The target is a fungal STE-domain-containing protein.

Target sequence: MENKTQTPLKTLDELNFFLSNAPKNWKTGDVIKRFQIYEHEYISCVYWENQHFITGTDIVKALTFRFKIQGHEIKNVKKFEEGIFSDLRNLKPGIDSSLEEPKSPFLELLYKHKCIRTQKKQKVFFWYSVPYDRLYQVKKKKVYVYKQYIYINYYIVFVFFFLY

Starting minibinder: SGLSFKEFVEKSVENPKKLEKYFQQFLESGEMSKKDPKKFLEEAAEEMAEVASKDLDDFFTEEELEELFKKQRKKALEKLNQ

The predicted pose of the binder on its target:
């Protein structure tokens, strides 16, 4: 049983505003903008080599946060997050992401700022390349599909009860 | 001829408005009439969980889905017997 009693510190509108606008209005020398979603949990926009980036972990946080505040229950958080990471494989290096070698200068910066947990070879995503609405709609469709399975299961019980 | 149980489930999820049509096509297969009703319902929950786990792997394991379908079925039968 998952025991998460986290109080959201932001609204969906505030999250959407941050995702749309975080790269704007940076002062010279700024490296990171952080958006706090829960106590001790942040989404970071990171400036590197004239571009803005988000980590895979933070994309997962953003989608999970949106899913939870829209009232959807997550039974198996680990599988939910793994599914988002699987979906992110469609964001190709050189187009939607930068594929960073182990301990690259960029990974060292991200690690220093606690944006990543390890410095293994990994993608870091261009800020505006992440299709949040499409990724979210895939998960929302699965809730609808779940309800269809529930209905079919009930239908089978109903027919069985009246036929046998 | 007709639909297998898995095909019935898959088509019904895709097009819920035709659920009764697909069920009738499943009945034409003869699977339901060849088995003990209790055994059929157990196998149906297992097969339904197998099909559903492919769509819902972000939320549930196959075993969790099987237990959920069996529990829902028990509750539904209790309500129908009240």
């Amino acid at each position: 049983m998952e025991n998460k009693t986290q109080t959201p510190l932001k609204t969906l509108d505030e999250l959407n505003f941050f995702l749309s606008n975080a790269p704007k209005n940076w002062k010279t020398g700024d490296v990171i903008k952080r958006f706090q979603i829960y106590e001790h949990e942040y989404i970071s926009c990171v400036y590197w080599e004239n571009q803005h980036f988000i980590t895979g972990t933070d994309i997962v946080k953003a989608l999970t946060f949106r899913f939870k505040i829209q009232g959807h229950e997550i039974k198996n958080v680990k599988k939910f997050e793994e599914g988002i990471f699987s979906d992110l494989r469609n964001l190709k290096p050189g187009i939607d992401s930068s594929l960073e070698e182990p301990k690259s200068p960029f990974l060292e910066l991200l690690y220093k700022h606690k944006c990543i947990r390890t410095q293994k070879k990994q993608k870091v995503f261009f800020w505006y390349s992440v299709p949040y609405d499409r990724l979210y709609q895939v998960k929302k469709k699965k809730v609808y599909v779940y309800k269809q399975y529930i209905y079919i299961n009930y239908y089978i019980v109903f027919v069985f009860f009246f036929l046998y | 001829s007709g639909l297998s149980f898995k095909e019935f489930v898959e088509k019904s999820v895709e097009n819920p408005k035709k659920l009764e049509k697909y069920f009738q096509q499943f009945l034409e297969s003869g699977e339901m009439s060849k088995k003990d009703p209790k055994k059929f319902l157990e196998e149906a929950a297992e097969e339904m969980a197998e099909v559903a786990s492919k769509d819902l792997d972000d939320f549930f394991t196959e075993e969790e889905l099987e237990e959920l379908f069996k529990k829902q079925r028990k509750k539904a039968l209790e309500k129908l017997n009240q």

All structures and binding changes here were predicted by a computational model, not measured.

## Round 1

The first swaps were Met32Ala, in a binder loop lying against target Tyr164, and Arg73Asn, where helix 4 met target Val157. Predicted affinity stood above that of the starting design, and this variant became the parent sequence. Ala32 settled against target Phe160, while Asn73 kept Val157 and added a hydrogen bond to target Asn153. The shorter side chains may have allowed a closer fit, though either could have been responsible.

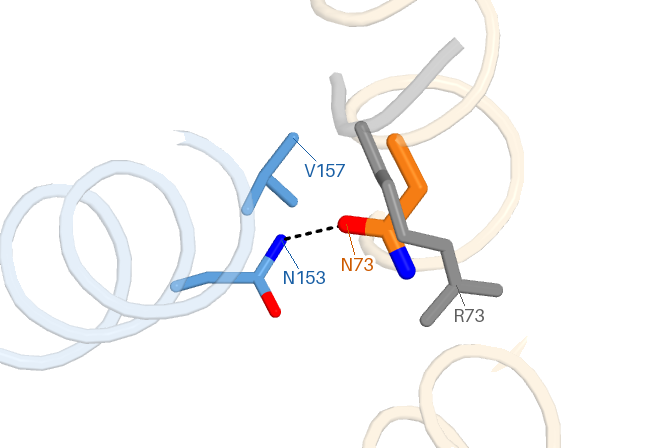
Arg73Asn beside target Asn153 and Val157, with the old side chain gray, the new one orange and target residues blue. Each close-up shows one of several predicted models, with close polar atoms joined by dashes; a bond that most other predictions lack is treated as absent in the text.

## Round 2

Phe40Ile, Phe59Met and Phe69Asn replaced rings touching, respectively, the target's Phe160, its patch around Phe67 and Phe80, and its Tyr149. Gln72Ser shortened a hydrogen-bonding partner of target Ile150 and Asn153. Predicted binding fell sharply against the parent sequence, and no reliable complex emerged. Losing so much aromatic surface and polar reach together was plausibly too costly.

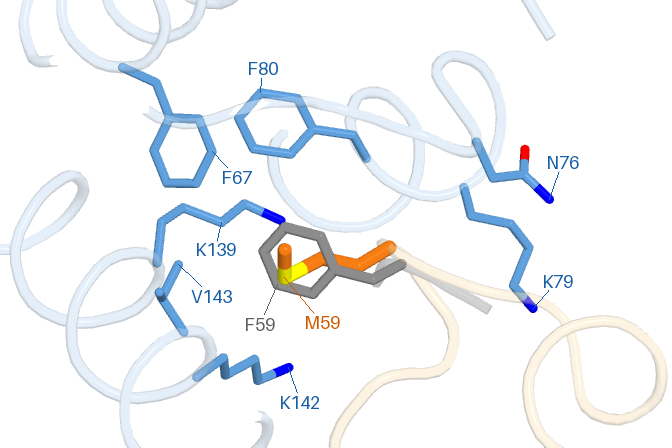
Phe59Met amid target Phe67, Phe80, Lys139 and Lys142.

## Round 3

Pro37Leu changed a contact with target Tyr164. Asp58Ser removed a charge paired with target Lys139 and Lys142 but close to target Asp87, and Phe59Asn replaced the neighboring ring on target Phe67 and Phe80. The model rated this a better binder, making it the new parent sequence.

Leu37 reached target Phe160 and Phe161 as well as Tyr164. Ser58 hydrogen-bonded to the target's Ser86, Asp87 and Lys142, and Asn59 to its Lys79 and Lys139. Binder Glu64 gained a salt bridge to Lys79. Neutral polar groups may suit this patch of mixed charges, although the added leucine packing could also explain the gain.

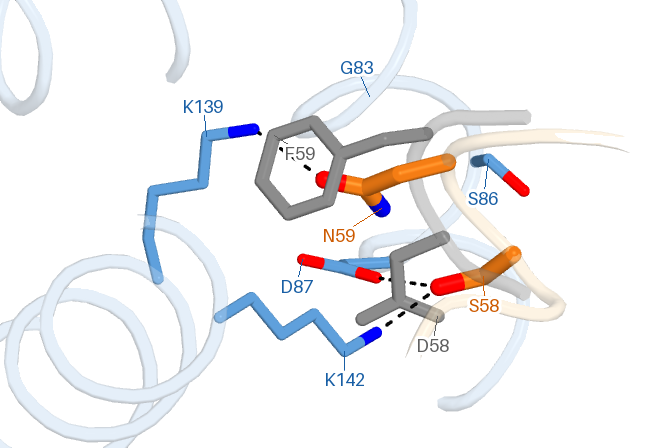
Asp58Ser and Phe59Asn near target Ser86, Asp87, Lys139 and Lys142.

## Round 4

Val13Ala trimmed a helix 1 contact with target Tyr149 and Ile152, and Ala76Val enlarged a helix 4 contact with target Tyr154 and Val157. The pair was predicted to weaken binding greatly, so the parent sequence stayed. With no dependable pose, either lost packing at 13 or crowding at 76 was conceivable.

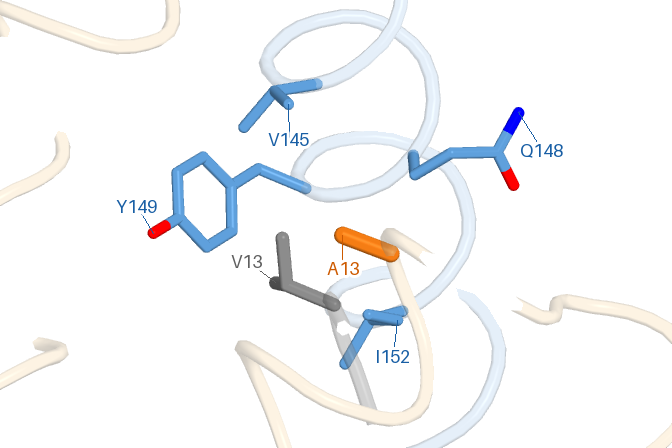
Val13Ala beside target Tyr149 and Ile152.

## Round 5

Ala76Val returned with Asp36Ser, at a position grazing target Tyr164, and with Phe60Tyr and Leu68Ile. Both old residues there touched target Tyr146, and Phe60 also met target Lys79. Computed affinity rose above that of the parent sequence, and all four swaps were carried forward.

Tyr60 and Val76 kept their predecessors' partners, while Ser36 and Ile68 made only marginal contact. Elsewhere, binder Phe40, Leu56 and Leu65 picked up target Ile156, Val145 and Tyr146, respectively, suggesting snugger hydrophobic packing. Since valine was tolerated at 76, Val13Ala became the likelier cause of the round 4 loss.

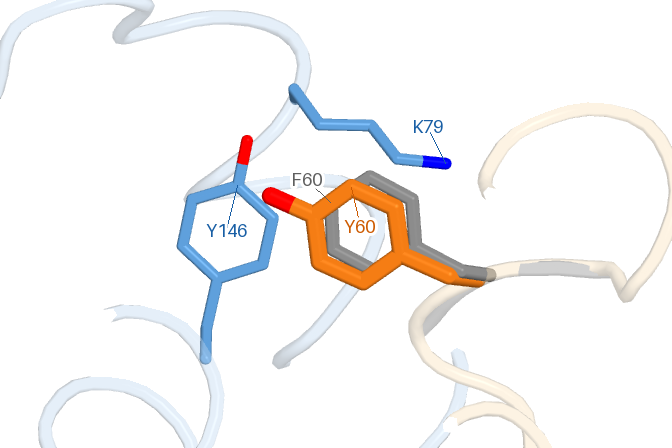
Phe60Tyr with target Lys79 and Tyr146.

## Round 6

Met48Tyr replaced a flexible helix 3 side chain lying across target Tyr149, Ile152 and Asn153, and Tyr60Ile removed the ring against target Lys79 and Tyr146. Modelled binding was far down on the parent sequence. Tyr48 added hydrogen bonds to the target backbone, but Ile60 only brushed Tyr146, and binder Phe40 lost target Ile156. The new bonds apparently did not repay the disturbed packing.

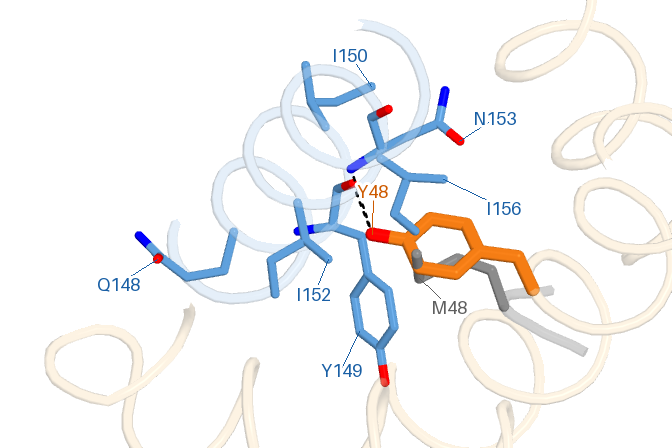
Met48Tyr beside target Tyr149, Ile152, Asn153 and Ile156.

## Round 7

Leu19Val shortened a helix 2 contact with target Tyr151 and Tyr155. Asp55Gly removed a hydrogen bond to target Tyr149, and Gln72Phe replaced the amide bonded to target Ile150 and Asn153. This was probably a much poorer binder than the parent sequence, and the model could not place it convincingly. Neither glycine nor phenylalanine could supply those side-chain bonds, and glycine may also have loosened helix 3.

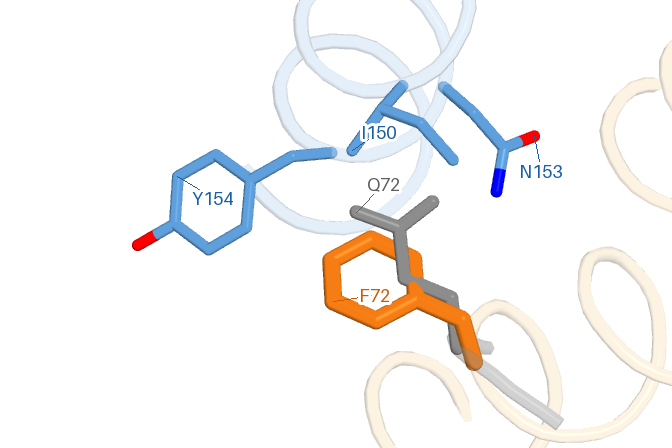
Gln72Phe near target Ile150, Asn153 and Tyr154.

## Round 8

Gln72Val changed the same amide, alongside Ala32Gly, at the contact with target Phe160, and Leu80Ile, against target Phe158, Phe161 and Phe162. The calculation predicted weaker binding than for the parent sequence. Ile80 kept all three rings, but Gly32 lost Phe160, and Val72 touched target Asn153 and Tyr154 without hydrogen bonding. Those two losses offered the simplest explanation.

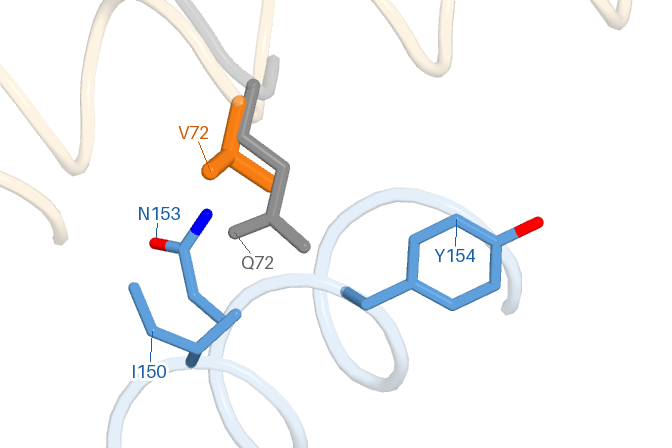
Gln72Val with target Ile150, Asn153 and Tyr154.

## Round 9

Leu19Tyr put a ring where leucine met target Tyr151 and Tyr155. Lys35Ser and Ser36Ala altered the loop at target Tyr164, which Lys35 held through a backbone hydrogen bond and Ser36 merely skimmed. Expected affinity lay far below that of the parent sequence, without a trustworthy pose. Tyrosine may have been too bulky, though the loop changes could also have mattered.

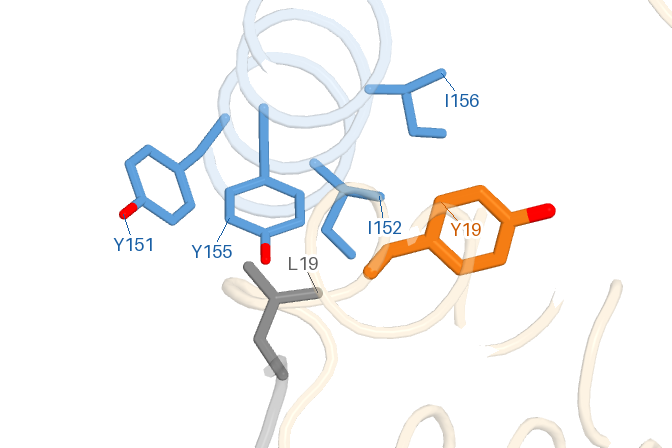
Leu19Tyr near target Tyr151, Ile152 and Tyr155.

## Round 10

Leu19Asp and Phe40Asp put charges where the binder touched target Tyr151 and Tyr155, and Ile156 and Phe160, respectively. Glu20Leu changed a faint contact with Tyr155, and Ser58Leu a residue whose backbone bonded to target Ser86. Predicted binding dropped steeply from the parent sequence, leaving no credible complex. Burying two carboxylates against hydrophobic surface would be expensive, since they must shed water.

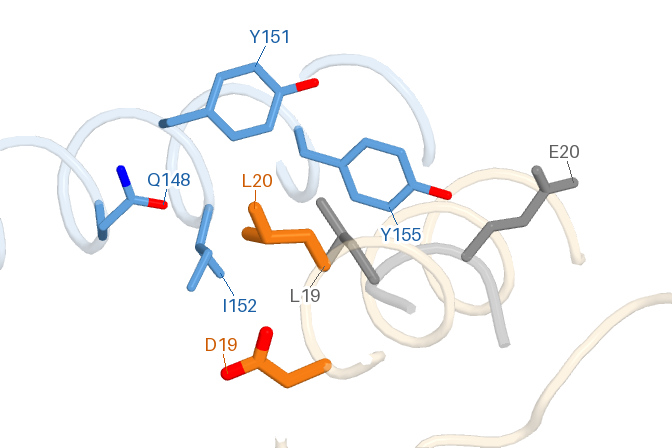
Leu19Asp and Glu20Leu beside target Tyr151 and Tyr155.

## Round 11

Phe5Ile and Phe26Trp resized contacts with target Ile156 and Phe160, respectively. Phe69His changed the ring on target Tyr149, Ile150 and Asn153, and Leu80Tyr the residue against target Phe158, Phe161 and Phe162. The model judged this a much worse binder than the parent sequence and gave no firm placement. These hydrophobic sites may need particular shapes, but no single swap could be blamed.

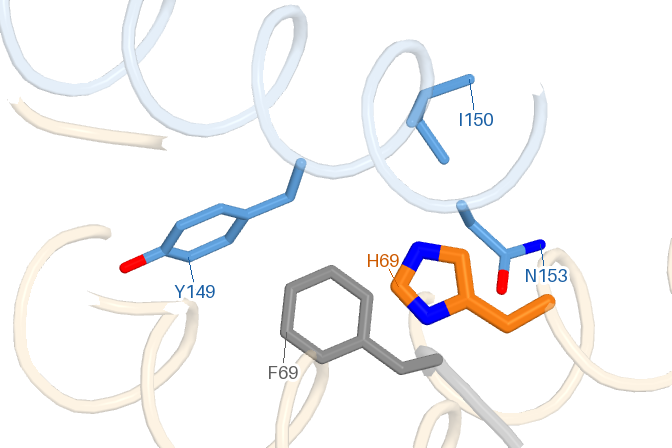
Phe69His with target Tyr149, Ile150 and Asn153.

## Round 12

Leu37Gln and Leu56Gln made polar the contacts with target Phe160 and Tyr164, and with target Lys142, Val145 and Tyr146, respectively. Ser58Lys lengthened the residue beside target Ser86, and Asn73Tyr replaced a hydrogen-bonding partner of target Asn153. Together they were predicted to bind far more weakly than the parent sequence. The pose was uncertain, but lost hydrophobic contact and repulsion from the target's lysines were plausible causes.

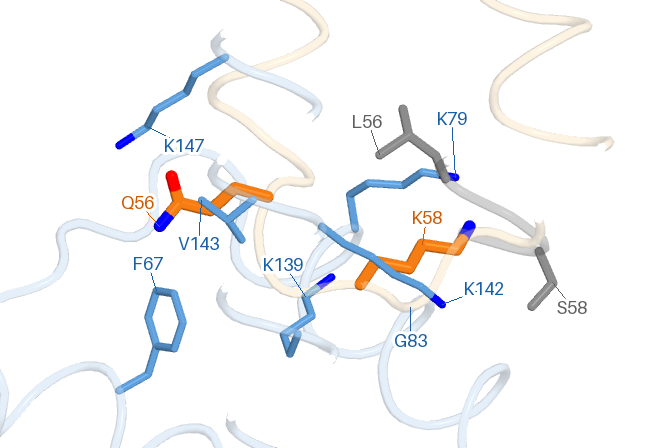
Leu56Gln and Ser58Lys near target Lys79, Lys139 and Lys142.

## Round 13

Pro16Leu and Glu20Trp enlarged residues at the fringe, the first near target Tyr144 and Gln148, the second near Tyr155. Ser58Thr added a methyl group beside target Ser86. Computed affinity ended well below that of the parent sequence, with no convincing arrangement. The sparse original contacts did not explain this, although proline may have helped shape the turn before helix 2.

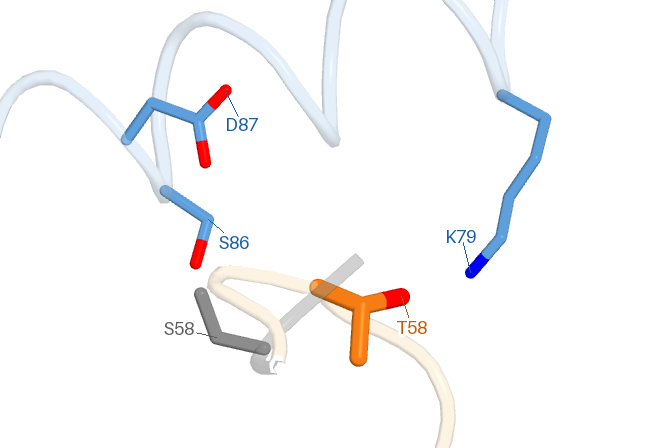
Ser58Thr with target Lys79, Ser86 and Asp87.

## Round 14

Leu19Tyr, at target Tyr151 and Tyr155, came back with Gln72Asn, which shortened the amide bonded to target Ile150 and Asn153. Modelled binding was again far down on the parent sequence, and the complex was poorly defined. Asparagine may have fallen short of glutamine's partners, but tyrosine at 19 remained equally suspect.

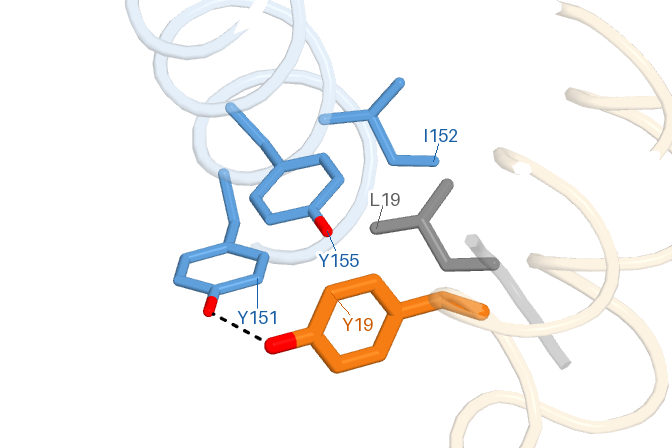
Leu19Tyr beside target Tyr151, Ile152 and Tyr155.

## Round 15

Lys35Ile, Ser36Ile and Leu37Phe rebuilt the binder stretch around target Tyr164 and Phe160, while Glu64Tyr removed the salt bridge to target Lys79. The result was probably a far weaker binder than the parent sequence. It adopted a different pose, with Ile35 on target Tyr155 and Val159 and the other three lacking stable contacts. The bulkier stretch may no longer have fitted the target's tail.

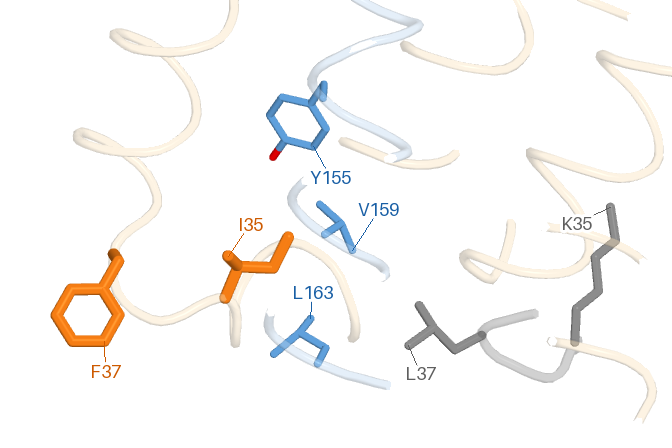
Lys35Ile and Leu37Phe with target Tyr155, Val159 and Leu163.

## Round 16

Phe8Ala removed a ring from target Ile152 and Ile156, Leu65Ile reshaped a contact with target Tyr146, and Leu77Met changed one with target Val157 and Phe161. The model predicted a large loss of binding relative to the parent sequence. None of the new residues held a consistent contact, and binder Phe23 lost target Val159 and Leu163. A cavity left by Phe8 could have unsettled the wider interface.

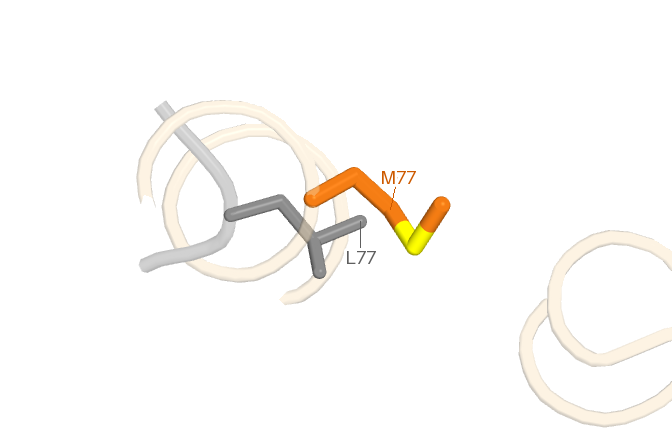
Close-up of Leu77Met on the binder.

## Round 17

Asp57Trp changed a loop residue that scarcely reached target Lys142, and Glu64Tyr again replaced the charged partner of target Lys79. Predicted affinity stood below that of the parent sequence. Trp57 found no lasting partner, and Tyr64 rested on Lys79 without the ionic pairing. Removing two negative charges near the target's lysines was probably unhelpful.

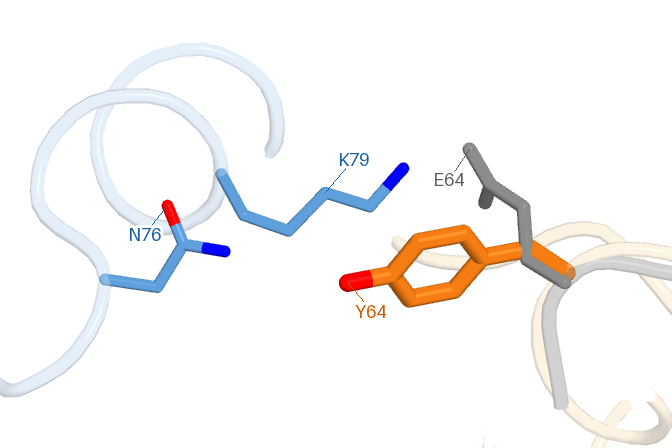
Glu64Tyr near target Asn76 and Lys79.

## Round 18

Pro16Leu, on the edge near target Tyr144 and Gln148, was paired with Leu19Ala, which trimmed the contact with target Tyr151 and Tyr155. Computed binding fell far below the parent sequence, with no secure pose. Alanine probably left a gap, though losing the proline may have contributed.

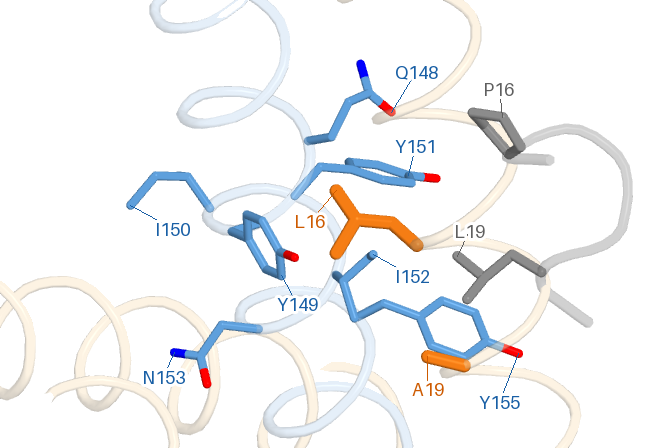
Pro16Leu and Leu19Ala near target Gln148, Tyr151 and Tyr155.

## What the target wants

The best design came from round 5 and retained the swaps of rounds 1 and 3. It was predicted to bind far better than the start, with a confidently modelled interface.

Final sequence: SGLSFKEFVEKSVENPKKLEKYFQQFLESGEASKKSLKKFLEEAAEEMAEVASKDLDSNYTEEELEEIFKKQNKKVLEKLNQ

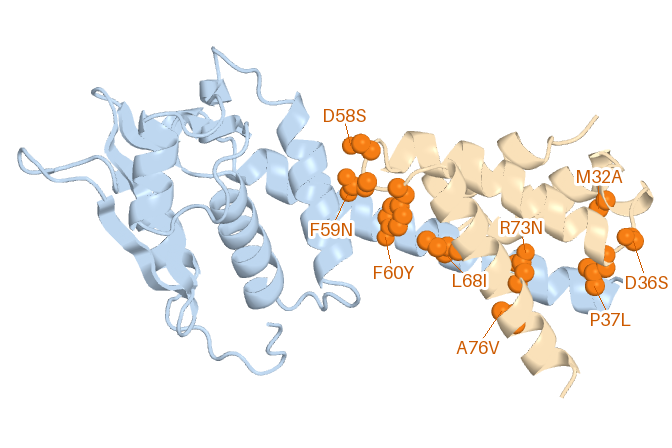
The final complex, with the target pale blue, the binder pale orange and side chains differing from the start as orange spheres.

The predictions favored a hydrophobic cradle around the target's aromatic-rich C-terminal helix. On the binder, Phe8, Val13, Met48 and Phe69 covered the target's Tyr149 to Asn153 stretch, and Leu19 met its Tyr151 and Tyr155. Binder Phe23, Leu37, Phe40, Val76, Leu77 and Leu80 enclosed the far end, while Leu56, Tyr60 and Leu65 surrounded target Tyr146.

Polar groups were favored at specific binder sites: Gln72 and Asn73 for target Asn153, Asp55 for target Tyr149, small neutral Ser58 and Asn59 for the mixed-charge patch, and Glu64 for target Lys79.

Every variant that replaced Leu19, Ser58 or Gln72 was predicted to bind worse, though always with other swaps present, so these preferences remain inferences. The predictions argued against hollowing out hydrophobic contacts, putting charges into them, or trading hydrogen bonds and salt bridges for bulk.